Biochemist: A phenylalanine sits on a loop of our target, Protein takeout from Phaedon cochleariae, beside helices bearing hydrophobic and acidic side chains.

The target is: MPCLFLIVFVSCYSLSEAKIFSQSYIIPCHKDDPNLNACAMKHAKLAIPHLLDAGDRKYGIPKLKPLELDMINLESGGNMKLSLSNVKMFGLDSVNLEKVRIDLPNKAFHFDFKAGNIDILGHYDLIGNILSFPLNGNGECNMTAGNVDIRFNLTYDLIEKNSETYMDLNDNNIDIETNEFHFQFDNLFNGNEELGRNINRILNEEWKTLYTEFKPAVTKTISTVAGTIIKRMFGRVPYHMIFI

The starting minibinder is: MSEEAKKLLIELFRDSFREQLKKLREFLKKIRKKAKKNGGPSKDAKKIARDFLKRFLKRFKFGLKIFLRILKS

Co-folded model of the target and the binder:
């Protein structure tokens, strides 16, 4: 009986230690490190796996496998309106951090990522025109981008809250390049199967022209979504947890 | 493609083109109104109108290409 009680006690204590270690996945870098970018890259790569399945509610970080969004609205090409709801984004676990540049004097971070395949599923509502071609529909959609290169840039201000310093997101931008893109919009034109099938096929053959035309609207929308997440995370992570 | 589907496609493209032309006319009317208020079109206003027309024509050429390709299928 005494030996069993000690084993249970030690196991409970060890679980508490594991939880504390799990909360330490954010590892700071020294601001004066001559290899600051290498430090930031190493520590970011260690942190990312801890966030993929469940995120971190304490810091306002959503789960990323998949990333779920309630609603996305896009407007481009004159009078085109596209709404996506119940959005699920898959493949963020395939993203590799390739480069980090920390610019403390200008309060800026720069990240380069590569991803294999990113899949986006959702329910869509599309009204208007894509490059002067009329396109209307409501149904299920999927989009796939392959061999994706992502450049992400942000700037921040330093603010004081309750005797702690925080980063406050000022601006961010994202640039996305892909050499492989496919989409399927079900139920185009009130379910006219002939038109829907032909439109999906022919527009997919022209995906590069569509990508070039809609890229500014898409990247602005992604920047807004990412910016909302980052601003929330920055407001919950004290500066000294990232830089010492 | 069936005659019913072709007819629907033609109607959709025609109606959409009419609406796009209406928007083009409204834009040019706004540019002309500002030029009249300022005593003539500025260099910037002429460039803005030219760039809008160029973009309009590029988008229309694409839309027409897609329309013709679908119609032939």
């Amino acid at each position: 009986m005494p030996c069993l009680f000690l084993i249970v006690f030690v196991s409970c204590y060890s679980l508490s230690e594991a939880k504390i270690f799990s909360q330490s996945y954010i590892i700071p870098c020294h601001k004066d490190d001559p290899n600051l970018n290498a430090c930031a890259m190493k520590h970011a790569k260690l942190a990312i796996p801890h966030l993929l399945d469940a995120g971190d509610r304490k810091y306002g970080i959503p789960k990323l496998k998949p990333l779920e969004l309630d609603m996305i609205n896009l407007e481009s090409g004159g009078n085109m309106k596209l709404s996506l709801s119940n959005v699920k984004m898959f493949g963020l676990d395939s993203v590799n951090l390739e480069k980090v540049r920390i610019d403390l004097p200008n309060k800026a971070f720069h990240f380069d990522f590569k991803a294999g395949n990113i899949d986006i599923l959702g329910h869509y509502d599309l009204i208007g025109n894509i490059l002067s071609f009329p396109l209307n529909g409501n149904g299920e959609c999927n989009m796939t981008a392959g061999n994706v290169d992502i450049r992400f840039n942000l700037t921040y201000d330093l603010i004081e809250k309750n005797s702690e310093t925080y980063m406050d997101l000022n601006d961010n931008n994202i640039d996305i390049e892909t050499n492989e893109f496919h989409f399927q919009f079900d139920n185009l034109f009130n379910g006219n199967e002939e038109l829907g099938r032909n439109i999906n096929r022919i527009l997919n053959e022209e995906w590069k022209t569509l990508y070039t035309e809609f890229k500014p609207a898409v990247t602005k929308t992604i920047s807004t979504v990412a910016g909302t997440i980052i601003k929330r995370m920055f407001g919950r992570v004290p500066y000294h947890m990232i830089f010492i | 493609m069936s005659e019913e589907a072709k007819k629907l496609l033609i109607e959709l493209f025609r109606d959409s083109f009419r609406e796009q032309l209406k928007k083009l006319r409204e834009f040019l009317k706004k540019i002309r109104k500002k030029a009249k208020k300022n005593g003539g079109p500025s260099k910037d206003a002429k460039k803005i109108a030219r760039d809008f027309l160029k973009r309009f024509l590029k988008r229309f050429k694409f839309g027409l290409k897609i329309f013709l390709r679908i119609l032939k299928s």

How do they meet?

Structural biologist: Every structure and outcome here is a computed prediction, not an assay result. Binder residues run from 1 to 73; all higher numbers are the target's. Both binder helices touch that phenylalanine, F133, and helix 2 also forms salt bridges with E205, E206 and E213. Each mutant builds on the incumbent, the best design so far.

Biochemist: What do F27->Y and G63->A do?

Structural biologist: This mutant outperforms the start in silico and becomes the incumbent. Position 27, in helix 1, makes no lasting target contact either way. In helix 2, A63 trades glycine's backbone hydrogen bond with L131 for packing against S132 and F133, while F67 loses its hold on F133. Alanine may fill space and steady the helix, but neither edit is tested alone.

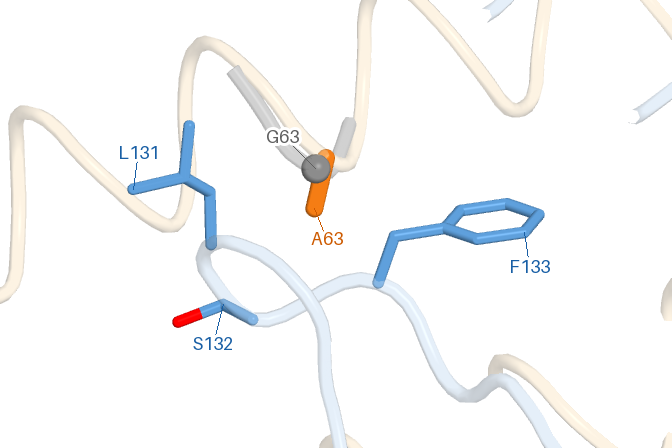
G63->A beside L131, S132 and F133, with the old side chain gray, the new orange and target residues blue. Dashes in these pictures mark polar contacts in a single prediction; some don't hold up in repeat predictions, and the text doesn't count them.

Biochemist: And R59->H with S73->A?

Structural biologist: They rank about level, so the incumbent stays. H59 still touches L131, with a hydrogen bond replacing the E213 salt bridge. At the binder's tail, A73 rests against N198 but lacks the hydroxyl that bonded to N198 and R201.

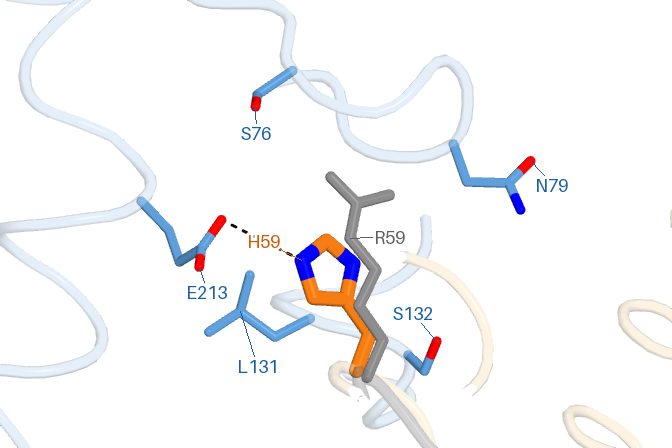
R59->H near L131, S132 and E213.

Biochemist: What about A63->L, I66->V and F67->S?

Structural biologist: The modelled interface deteriorates sharply. L63 and V66 keep their partners, and position 67 still only grazes F133. Over in helix 1, S16 switches its hydrogen bond from N129 to the S132 backbone, which Q20 releases. Extra bulk at 63 may displace that loop, or the shorter valine may pack less snugly.

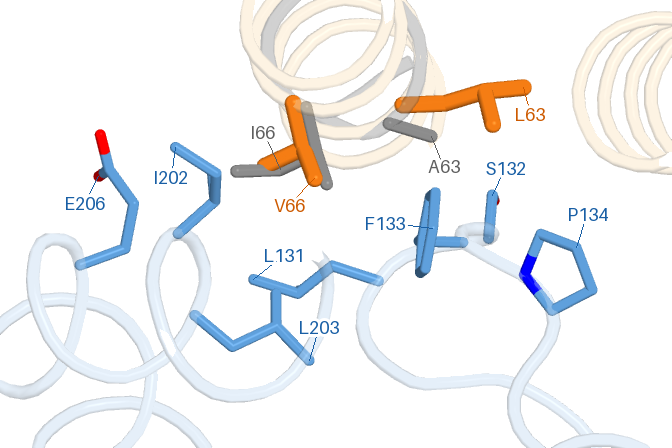
I66->V and A63->L among S132, F133, I202 and L203.

Biochemist: L9->F with K65->R?

Structural biologist: That ranks worse. F9, in helix 1, retains F133 and L195, and R65 retains the E206 salt bridge. Neighbouring L8 loses L195, possibly crowded by the ring, although F13 gains P134.

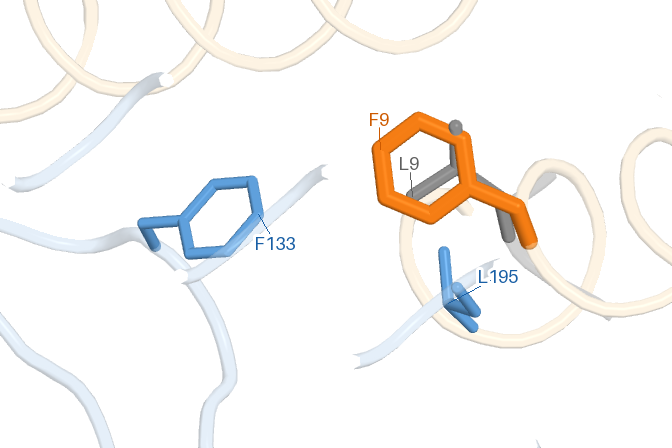
L9->F beside F133 and L195.

Biochemist: How do K58->R and R69->K fare?

Structural biologist: They are predicted to be harmless, but aren't carried forward. Both preserve positive charge on helix 2. Position 58 gains a salt bridge to E213, with no evident benefit, and K69 reaches I202, E205 and E206 just as arginine does.

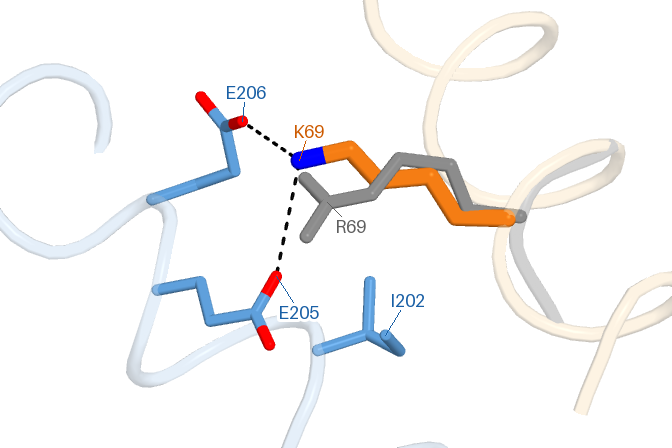
R69->K with I202, E205 and E206.

Biochemist: What of R59->H, F60->Q and I70->L?

Structural biologist: The modelled interface improves, making this the incumbent. H59 again hydrogen-bonds to E213, which now pairs with K58. Where F60 hardly reaches S132, the Q60 amide hydrogen-bonds to it. L70 keeps F133, I199 and I202 and adds N198. A polar partner plausibly suits the serine, though the credit belongs to the edits together.

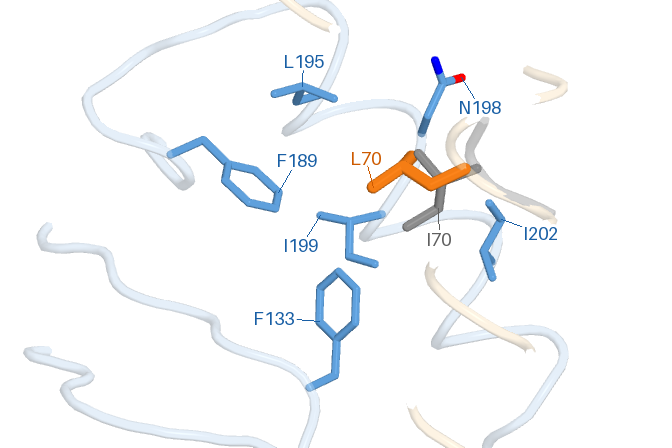
I70->L among F133, N198, I199 and I202.

Biochemist: Then L70->F and S73->L?

Structural biologist: The pair is expected to hurt. F70 extends to F189 and L195, but L9 loses F133 and M1 loses L195, so the ring may compete with other binder side chains. L73 also forfeits the hydrogen bond to N198.

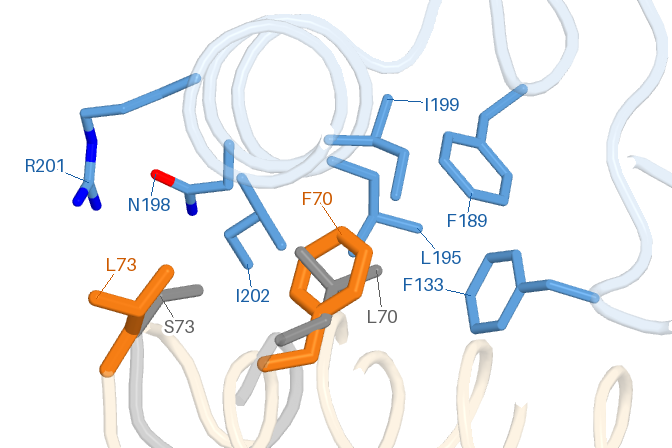
L70->F and S73->L near F133, F189, L195 and N198.

Biochemist: L9->F, L68->K and R69->K?

Structural biologist: This mutant underperforms badly in silico. F9 keeps its partners and K69 its salt bridges, but A5 and L8 lose L195, and F13 loses F133. Position 68 has no stable target contact before or after, so any effect of its new charge is probably indirect.

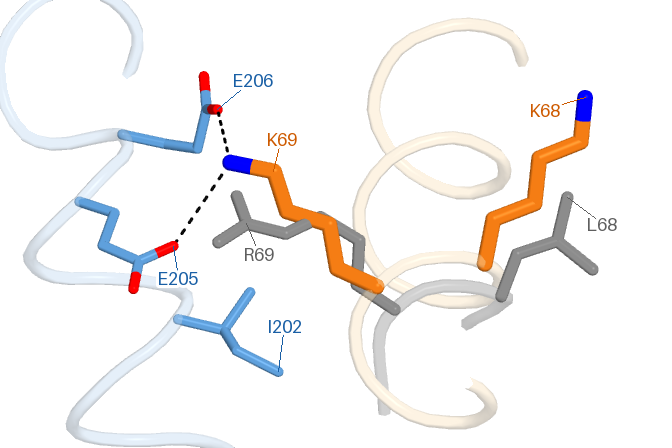
R69->K and L68->K, shown with I202, E205 and E206.

Biochemist: Suppose L9->F comes with L53->T and S73->A?

Structural biologist: That ranks far worse. F9 adds P134 and F189, while F13 loses F133 and A73 drops the N198 hydrogen bond. These changes hardly explain so large a fall. Position 53 doesn't engage the target, but threonine, a poorer helix former, might weaken helix 2.

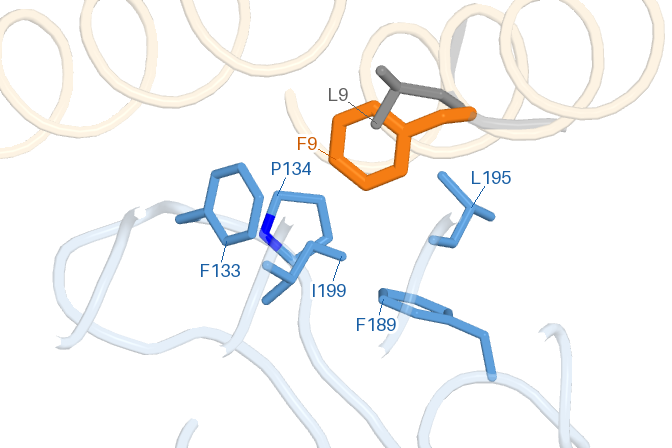
L9->F among F133, P134, F189 and L195.

Biochemist: And L9->F with L12->I?

Structural biologist: The prediction is essentially unchanged, and the incumbent stays. F9 spreads to P134, F189 and I199, and I12 adds P134 to its F189 contact. Those gains may be offset as L8 leaves L195 and F13 leaves F133.

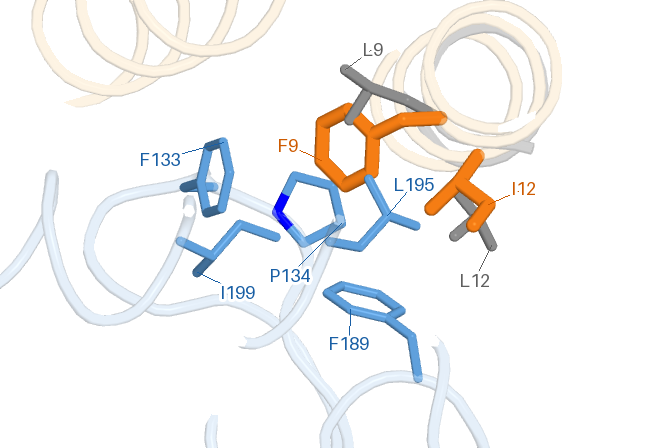
L9->F and L12->I beside F133, P134, F189 and I199.

Biochemist: What happens with K23->Q, F62->R and K65->H?

Structural biologist: They are predicted to be very harmful. The F62 ring lies among L131, L203, E206, T209 and L210; arginine keeps only L131 of these and pairs with E213. H65 abandons the E206 salt bridge, while Q23 loses just a faint touch of N79. The new ion pair seemingly cannot repay the lost packing and charge pairing.

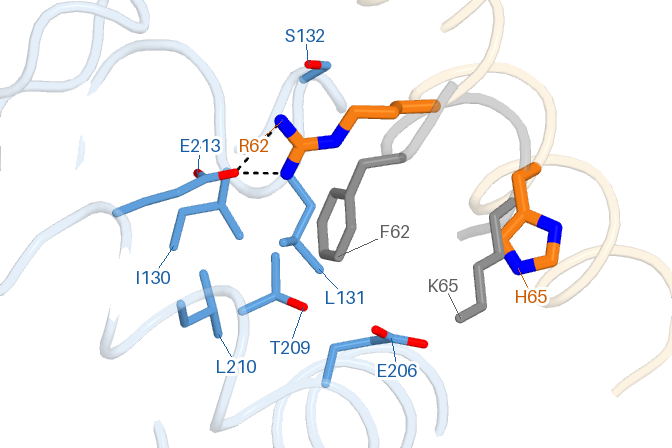
F62->R and K65->H near L131, E206, L210 and E213.

Biochemist: M1->Y, Q20->E and F62->Y?

Structural biologist: The mutant underperforms in silico. At the N terminus, Y1 gains a hydrogen bond to N198, but S2 loses one to E194. E20 leaves S132 for N129, perhaps because glutamate cannot donate hydrogen bonds. Y62 loses L203 and L210, which may not welcome its hydroxyl.

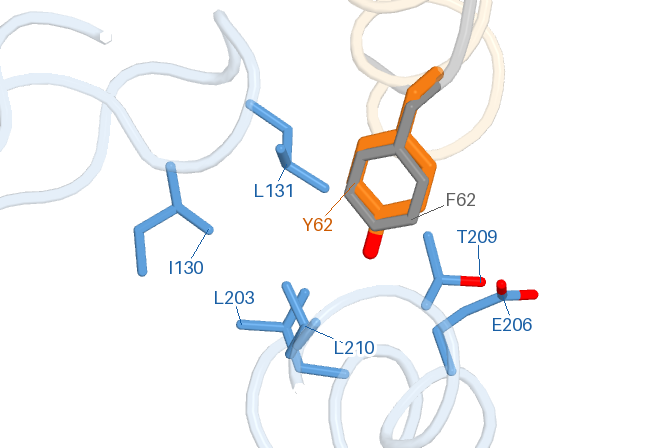
F62->Y among L131, L203, E206, T209 and L210.

Biochemist: How about L12->F, A63->I and I66->V?

Structural biologist: Here the modelled interface deteriorates greatly. F12 adds P134 and V66 keeps its partners, but I63 shifts from F133 to L131. Q60's hydrogen bond to S132 disappears, as does Q20's to its backbone. As with leucine, bulk at 63 may disturb the loop, though both mutants also carry V66.

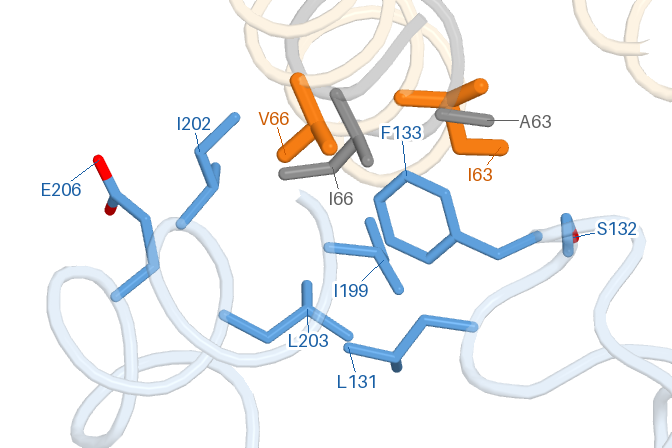
I66->V and A63->I beside L131, S132, F133 and I202.

Biochemist: What do L9->F and K65->R do on this incumbent?

Structural biologist: Again they are expected to hurt. F9 gains P134 and F189 while F13 loses F133. R65 keeps the E206 salt bridge but not lysine's packing there. Either edit could be responsible.

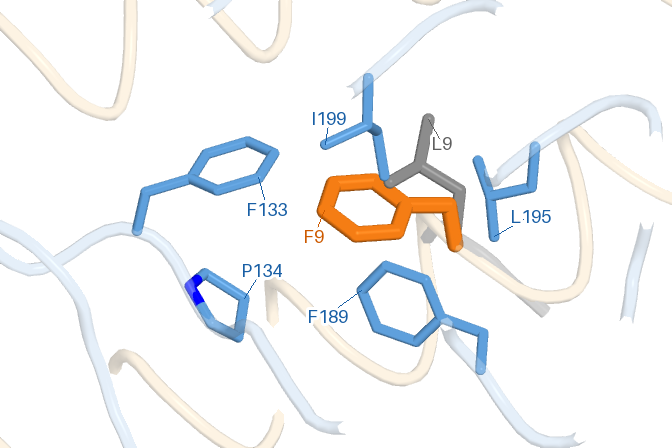
L9->F with F133, P134, F189 and L195.

Biochemist: And L8->K with Q20->N?

Structural biologist: They rank worse. K8 gives up the hydrophobic contact with L195 and merely brushes F189. N20, a carbon shorter than glutamine, loses the S132 hydrogen bonds, presumably for lack of reach.

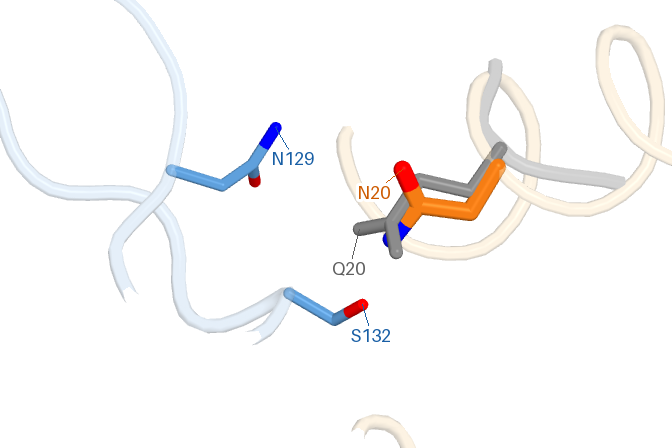
Q20->N near N129 and S132.

Biochemist: Which design comes out best?

Structural biologist: The one carrying F27->Y, R59->H, F60->Q, G63->A and I70->L. It outperforms the start in silico, with a confidently predicted interface.

Its sequence is: MSEEAKKLLIELFRDSFREQLKKLREYLKKIRKKAKKNGGPSKDAKKIARDFLKRFLKHQKFALKIFLRLLKS

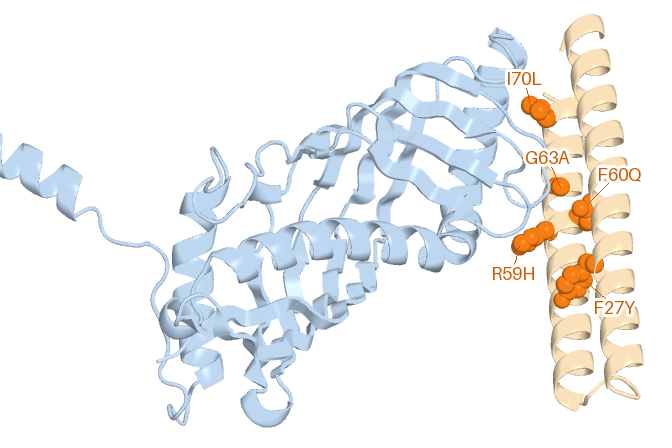
The final complex, target pale blue and binder pale orange, with side chains that differ from the start as orange spheres.

Biochemist: So what does this target want?

Structural biologist: The edits come in groups, so single-position lessons are inferences. The predictions favor aliphatic L9, I66 and L70 around F133, L8 against L195, and phenylalanine at 62 between L131 and L210. They favor a small alanine at 63 against the loop, with glutamines at 20 and 60 bonding to S132. The acidic E205 and E206 suit lysine at 65 and either arginine or lysine at 69.

They argue against bulk at 63 combined with a shorter 66, charge at 8 or 62, and a shortened or acidic 20. Phenylalanine at 9 or 70 can touch more of the target, but comes with losses nearby and no predicted gain.